# Minibinder design against a Bacteroidota STAS/SEC14 domain-containing protein

The starting design is an 82-residue minibinder that lays two helices against a mostly helical face of its target, a STAS/SEC14 domain-containing protein from Bacteroidota. All structures and binding effects here are computed and would need to be checked by experiment.

Target sequence: MVVFDSEFLKITYDEANQAVLEEWKLYYGPKIELDSFRQPMLELVKAFKGNKATKWLADNTEQTRLNEKDQWWLEDHLYPQLVEAGLQHVALVNTKNILGTAIAKNSIRNLSRSVEIEIFNKNQDAKNWLGTI

Starting design: MRRRMSIDEFLEIVEDYLESAQEEADPDEMFRDLVEIVRQYYGRDLDRDFIRRIVERFYETGDVEEAIELFREEVERELEEE

Predicted complex (target, then binder):
Amino acid sequence: MVVFDSEFLKITYDEANQAVLEEWKLYYGPKIELDSFRQPMLELVKAFKGNKATKWLADNTEQTRLNEKDQWWLEDHLYPQLVEAGLQHVALVNTKNILGTAIAKNSIRNLSRSVEIEIFNKNQDAKNWLGTI
Amino acid sequence: MRRRMSIDEFLEIVEDYLESAQEEADPDEMFRDLVEIVRQYYGRDLDRDFIRRIVERFYETGDVEEAIELFREEVERELEEE
Repeated sequence: MVVFDSEFLKITYDEANQAVLEEWKLYYGPKIELDSFRQPMLELVKAFKGNKATKWLADNTEQTRLNEKDQWWLEDHLYPQLVEAGLQHVALVNTKNILGTAIAKNSIRNLSRSVEIEIFNKNQDAKNWLGTI
Repeated sequence: MRRRMSIDEFLEIVEDYLESAQEEADPDEMFRDLVEIVRQYYGRDLDRDFIRRIVERFYETGDVEEAIELFREEVERELEEE
């Protein structure tokens, strides 16, 4: 079920695994305007609330490191809203952005120790894991 | 700017990074990433030769707990010199 679909990002609700899937289509980097990142990421919050979801698959295999200001925005604004909306499990899929993945894991864990976070190299392994919960 | 983290909070992000970097990052990437983590989350410079030595040792051993203990020891030594 497609919730948001743009040139850069697709957000779907996967009913079989009861997860919100965030899947980037194109390289995100310094050339992407600020509104091209932050506004689509707020669509995740809507997807969580609208489906009463608790699981997030974040697939960044096509994305490299965020700039520092977007990272701070995620930490100060997006992650707290996801936790408040009921986030309990995160599957992070990343083969190119090791530092960014570790920062994301740490930032979410510092907001809520009850959120379980696992890192995967393959999208399908992340989906399988979320399906077992 | 982020507020300065406690030593334990800083070491948690170092641990998360090392677990994510196992078998995925080369030593030069790990060095640059750890320098960035130290700068951003510890708020002071650590000796870069120390960071290089830890990267080289971790690349050979894969021992996350050993690397974290070495980081803790270096931070504690630095604080004693103040």

On the binder's first helix, I13 rests against target I103 and N106, Y17 covers target I98, L99 and A102, and E24 meets target I98 and N121. Binder E12 and D16 form salt bridges with target R113 and R109. On the second helix, D33, E36 and I37 gather around target L99, with D33 also pairing with target R65. In a loop near the binder's N-terminus, R2 reaches target W72 and E75.

Variant 1. E19->S/A25->P/Y41->F alters three lightly engaged binder residues: E19 grazes target K105, loop residue A25 grazes target I98, and Y41 brushes target E75 and I103. The combination is expected to reduce affinity sharply. No reliable binding position emerges. Proline may strain the loop, or the tyrosine hydroxyl may matter, but the effects cannot be separated.

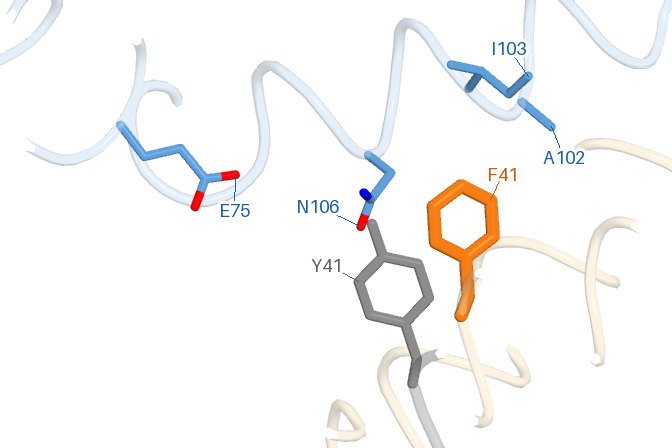
Y41->F near target E75, A102, I103 and N106, with the old side chain gray, the new one orange and target residues blue, as in all close-ups. Only one of the repeated predictions is pictured each time, with dashes for its possible hydrogen bonds; the text goes by what most predictions agree on, which may be fewer bonds.

Variant 2. Q40->M replaces a second-helix glutamine that only skims target E68 and W72. This is computed to be strongly unfavorable, and the model cannot place the binder with confidence. The glutamine's faint contacts do not explain so large an effect.

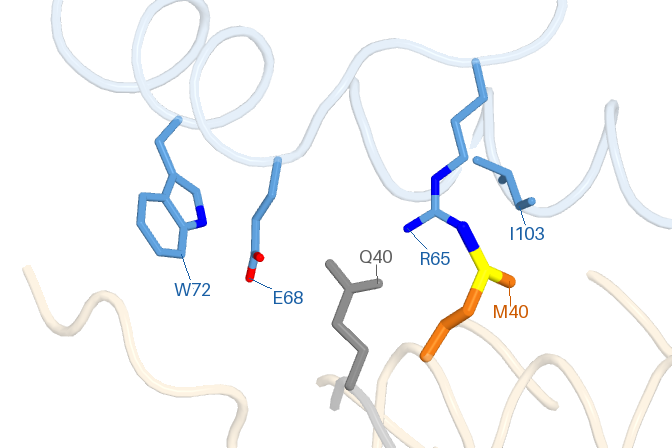
Q40->M with target R65, E68, W72 and I103.

Variant 3. E12->K/D33->E/E36->R changes three binder acids. E12 pairs with target R113, D33 pairs with target R65, and E36 lies close to the like charge of target E68. Affinity is expected to fall steeply, and the docking becomes uncertain. Two new positive charges may be poorly suited to a surface bearing several arginines.

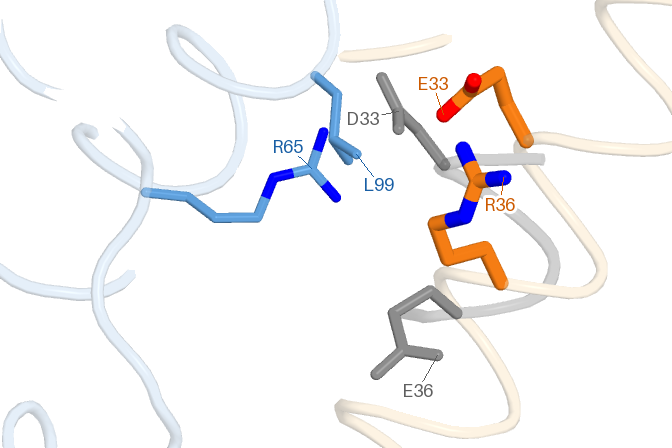
E36->R and D33->E with target R65 and L99.

Variant 4. In Y17->F/E24->Y/E29->I, the binder residues replaced all meet target I98: Y17 as part of its hydrophobic patch, E24 while hydrogen bonding to target N121, and E29 only faintly. The set is computed to be highly unfavorable and gives no dependable complex. Losing polar groups at the patch's edge could contribute, though no single change can be blamed.

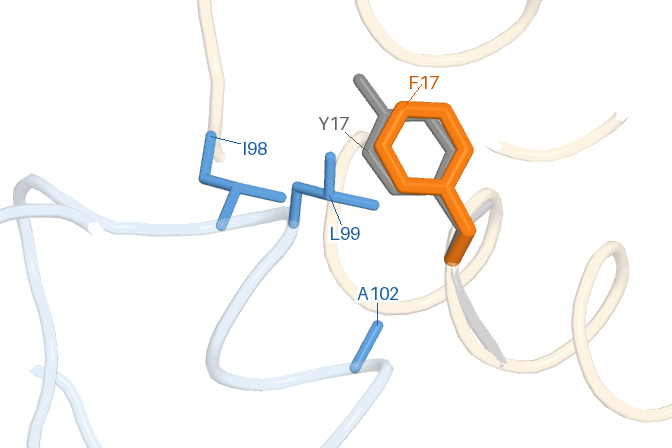
Y17->F, overlaid on the earlier design's pose, with target I98, L99 and A102.

Variant 5. I13->L/E29->W/D33->W reshapes the binder residue lying against target I103 and N106, and puts tryptophans in place of acids beside target I98 and R65. A large reduction in affinity is expected, with the binder's placement unresolved. The D33 salt bridge cannot survive, and two bulky rings may crowd the interface.

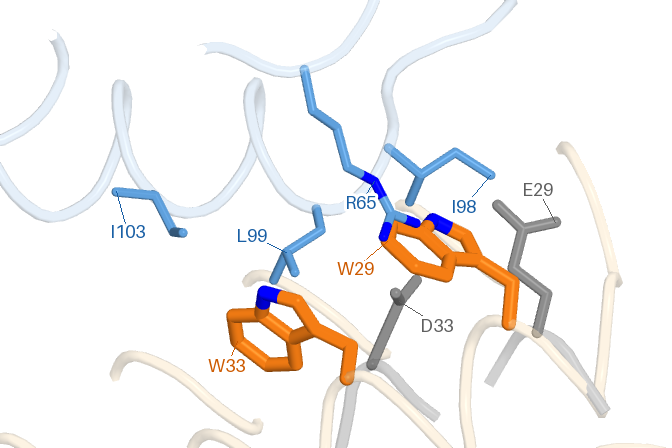
E29->W and D33->W, overlaid on the earlier design's pose, with target R65, I98, L99 and I103.

Variant 6. E12->M/E19->F/A25->S replaces the binder's partner for target R113 and two residues that graze target K105 and I98. The result is computed to be very unfavorable, without a trustworthy binding mode. Two acids near basic target residues become hydrophobic together, which may weaken electrostatic attraction.

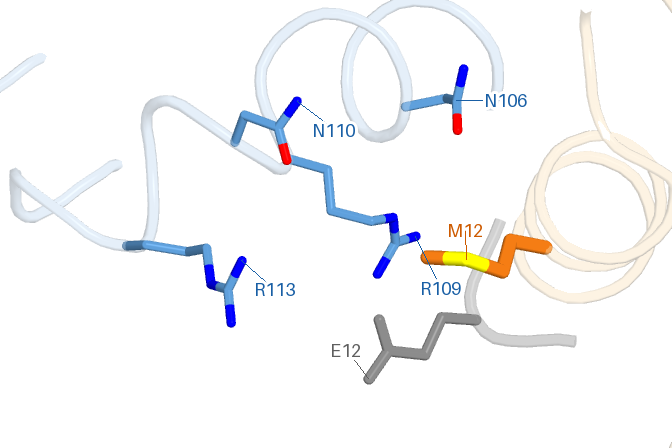
E12->M with target N106, R109, N110 and R113.

Variant 7. E36->F swaps a binder glutamate that touches target L99 and sits near target E68. It is expected to reduce affinity greatly, and no clear docking is found. Removing a like-charge pairing is evidently not enough; the ring may fit badly, or the acid may be useful near target R65.

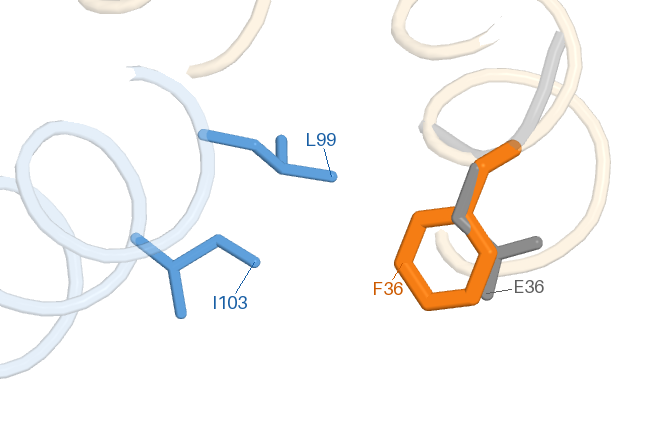
E36->F, overlaid on the earlier design's pose, with target L99 and I103.

Variant 8. I13->K changes the first-helix isoleucine that leans on target I103 and N106. This is computed to be strongly unfavorable, leaving the binder without a settled position. A likely reason is the cost of partly burying a charge where a branched hydrocarbon sat.

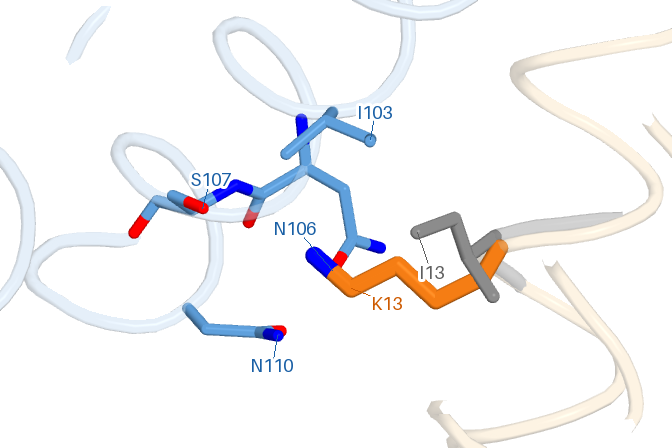
I13->K, overlaid on the earlier design's pose, with target I103, N106, S107 and N110.

Variant 9. Q40->L again replaces the binder glutamine at the fringe of target E68 and W72. Affinity is expected to drop markedly, and the complex is poorly defined. As with methionine, the contacts offer no clear explanation.

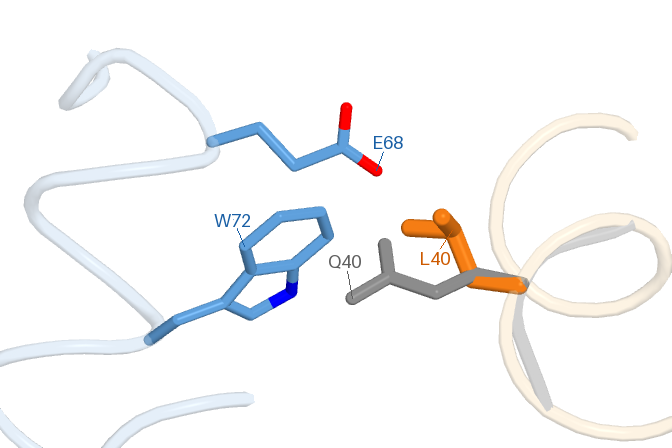
Q40->L, overlaid on the earlier design's pose, with target E68 and W72.

Variant 10. R2->E/Y17->N/E29->A changes the binder arginine paired with target E75, the tyrosine over target I98, L99 and A102, and a glutamate grazing target I98. The trio is computed to be highly unfavorable and yields no credible arrangement. Both charge repulsion from target E75 and lost hydrophobic cover are plausible causes.

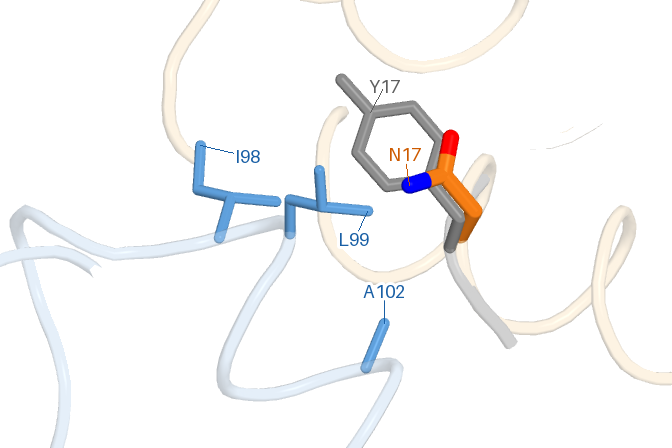
Y17->N, overlaid on the earlier design's pose, with target I98, L99 and A102.

Variant 11. D33->F/Q40->N/Y41->K alters the second helix, where D33 pairs with target R65, Q40 skims target E68 and W72, and Y41 skims target E75 and I103. It is expected to reduce affinity heavily, and placement is again uncertain. The missing salt bridge is one candidate cause, shared with variant 5.

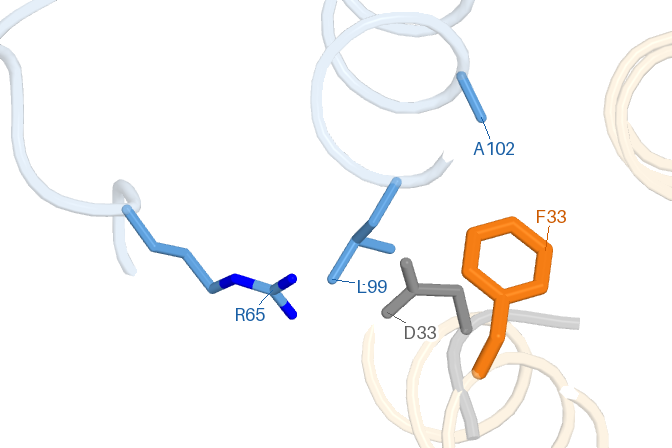
D33->F with target R65, L99 and A102.

Variant 12. V14->A trims a first-helix residue that makes no lasting contact with the target. The change is computed to be very unfavorable, with no convincing docking. Interface contacts cannot account for this; valine may support the binder's own fold.

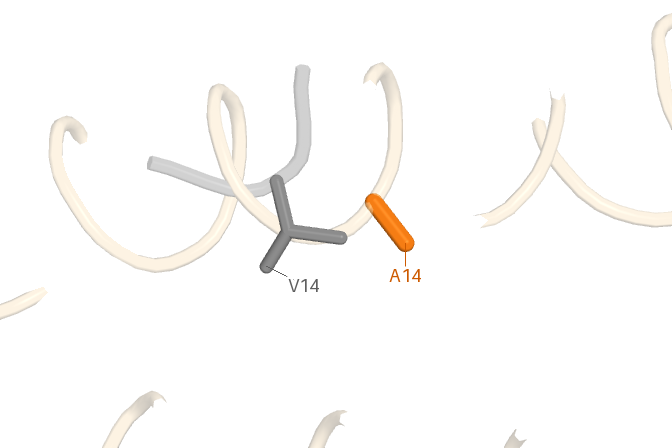
V14->A, with no target residue close enough to be drawn.

Variant 13. Y17->R replaces only the binder tyrosine covering target I98, L99 and A102. A steep loss of affinity is expected, and the model finds no firm binding position. A flexible, charged side chain is probably a poor substitute for a ring on this nonpolar surface.

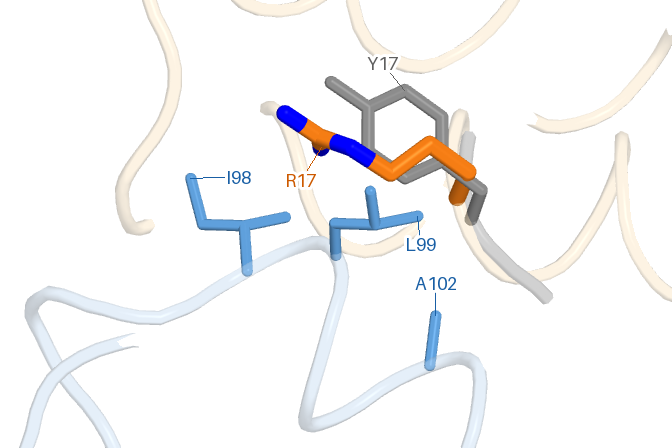
Y17->R, overlaid on the earlier design's pose, with target I98, L99 and A102.

Variant 14. S20->L enlarges a first-helix serine that lightly touches target I98, A102 and I119. This is expected to enhance affinity greatly. Leucine nestles against target T101, A102 and I119, although binder I13 loses its contact with target I103. The new side chain probably fills a hydrophobic space between a target helix and strand that serine left open. This becomes the best design so far, and S20->L is carried forward.

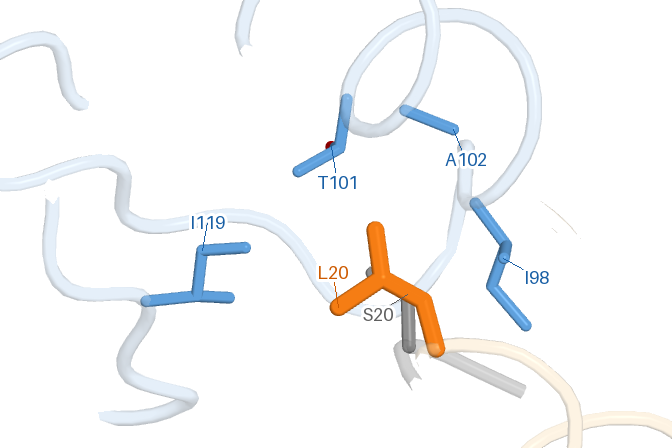
S20->L with target I98, T101, A102 and I119.

Variant 15. E12->R/L20->F/A25->M changes the binder's partner for target R113, the new leucine, and the alanine grazing target I98. Against the best design so far, it is computed to be strongly unfavorable. R12 sits near the like charge of target R109. F20 touches target I98 and I119 but not T101 or A102, and M25 meets target I98. Binder D16 also loses its hydrogen bond to target N106, and Y17 its contact with target A102. Repulsion and an oversized ring may together shift the first helix.

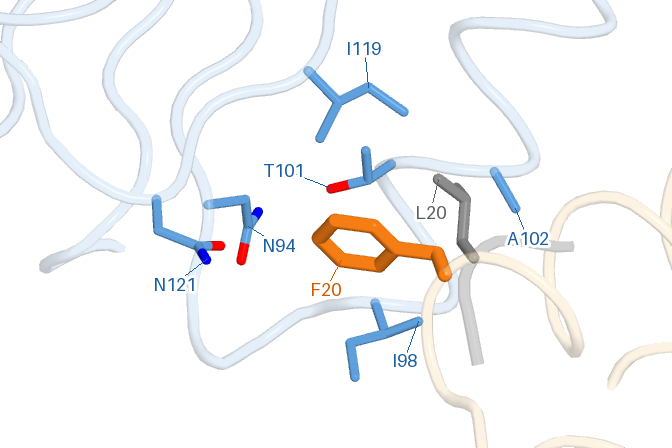
L20->F with target N94, I98, T101, A102, I119 and N121.

Variant 16. E29->N neutralizes a second-helix residue that brushes target K96 and I98. Affinity is expected to stay about the same. Asparagine makes no persistent target contact, while binder E36 gains a salt bridge to target R65. Position 29 appears peripheral, and the change is not kept.

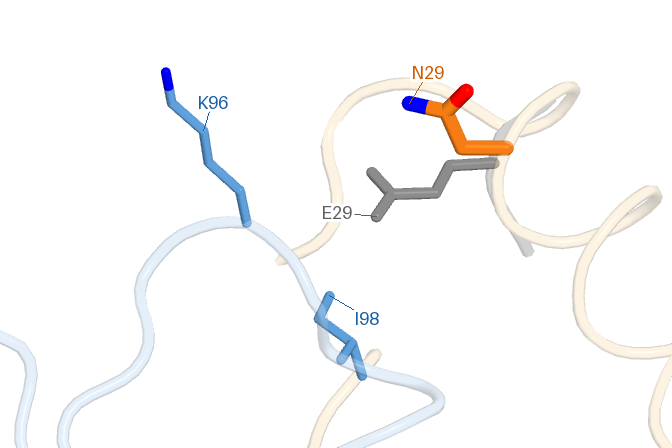
E29->N with target K96 and I98.

Variant 17. Y17->A removes the ring over target I98, L99 and A102, now with binder L20 present. It is expected to reduce affinity sharply, and the binding mode becomes unreliable. Alanine is presumably too short to cover the patch, and the nearby leucine does not compensate.

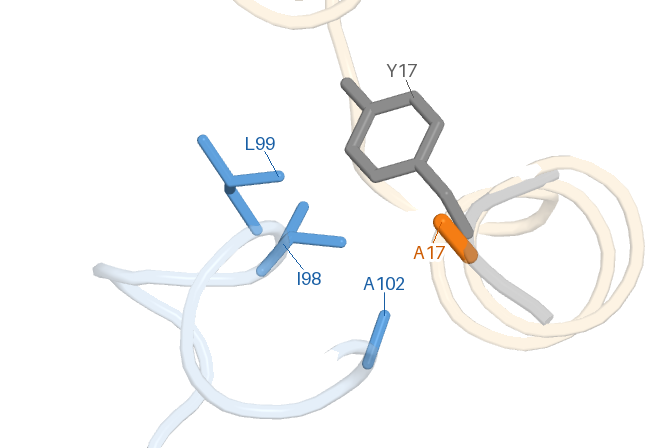
Y17->A, overlaid on the earlier design's pose, with target I98, L99 and A102.

Variant 18. E12->S/R39->H/Q40->M replaces two salt-bridging binder residues, E12 with target R113 and R39 with target E68, plus the glutamine skimming target E68 and W72. The combination is computed to be favorable. S12 hydrogen bonds to target N106, including through the backbone, and H39 hydrogen bonds to target E68. M40 lies against target E68, Q71 and W72, and binder Y41 gains contact with target E75. Closer packing and the new hydrogen bonds may outweigh the lost salt bridges, but no single change can be credited. Since Q40->M alone was unfavorable in the starting design, its effect seems to depend on context. All three changes are carried forward into the new best design so far.

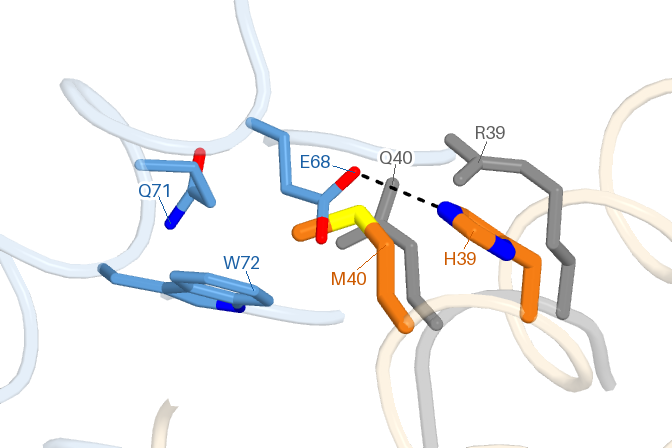
Q40->M and R39->H with target E68, Q71 and W72.

Variant 19. R32->E reverses the charge of a second-helix residue with no sustained target contact. The change is computed to be roughly neutral. Glutamate likewise stays clear of the target, though binder E36 gains contact with target R65. The position probably faces solvent, and the change is not kept.

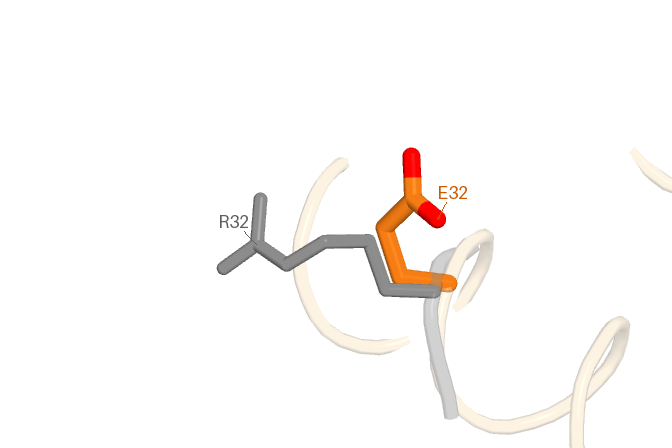
R32->E, with no target residue near enough to be shown.

The best design overall is variant 18, carrying E12->S/S20->L/R39->H/Q40->M. Its interface is modelled with confidence, and its affinity is expected to be far higher than that of the starting design.

Final design: MRRRMSIDEFLSIVEDYLELAQEEADPDEMFRDLVEIVHMYYGRDLDRDFIRRIVERFYETGDVEEAIELFREEVERELEEE

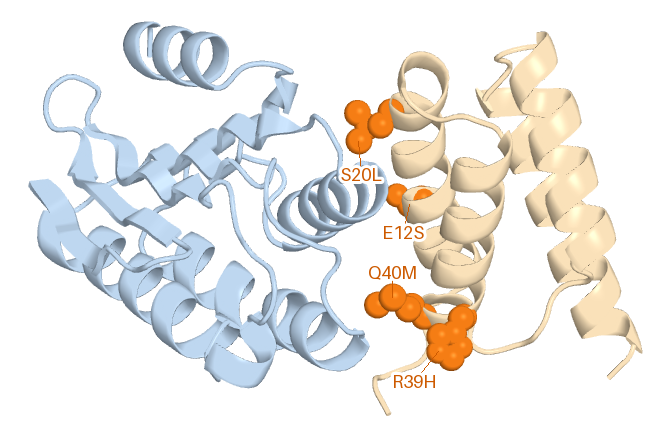
The whole final complex, with the target pale blue, the binder pale orange and side chains that differ from the start as orange spheres.

The predictions favor a binder that covers the target's hydrophobic patch at I98, L99, A102 and I119. That means a large ring at binder position 17, where tyrosine is the only residue shown to work, and leucine at 20, the clearest single gain. Binder I13 against target N106 and I37 against target L99 add nonpolar contacts on either side.

Around this core, the favored design has acids at binder 16, 33 and 36 facing target R109 and R65, and arginine at 2 facing target E75 and D76. Binder Y41 also hydrogen bonds to target E75. Small, polar S12 by target N106, hydrogen-bonding H39 by target E68 and flexible M40 by target W72 are favored as a set.

The predictions argue against shrinking or charging binder position 17, lysine at 13, phenylalanine at 36, and trimming V14. Less certainly, because they were tested only in combinations, they discourage positive charge at 12 and aromatic rings at 20 or 33. Asparagine at 29 and glutamate at 32 appear tolerated but bring no predicted gain.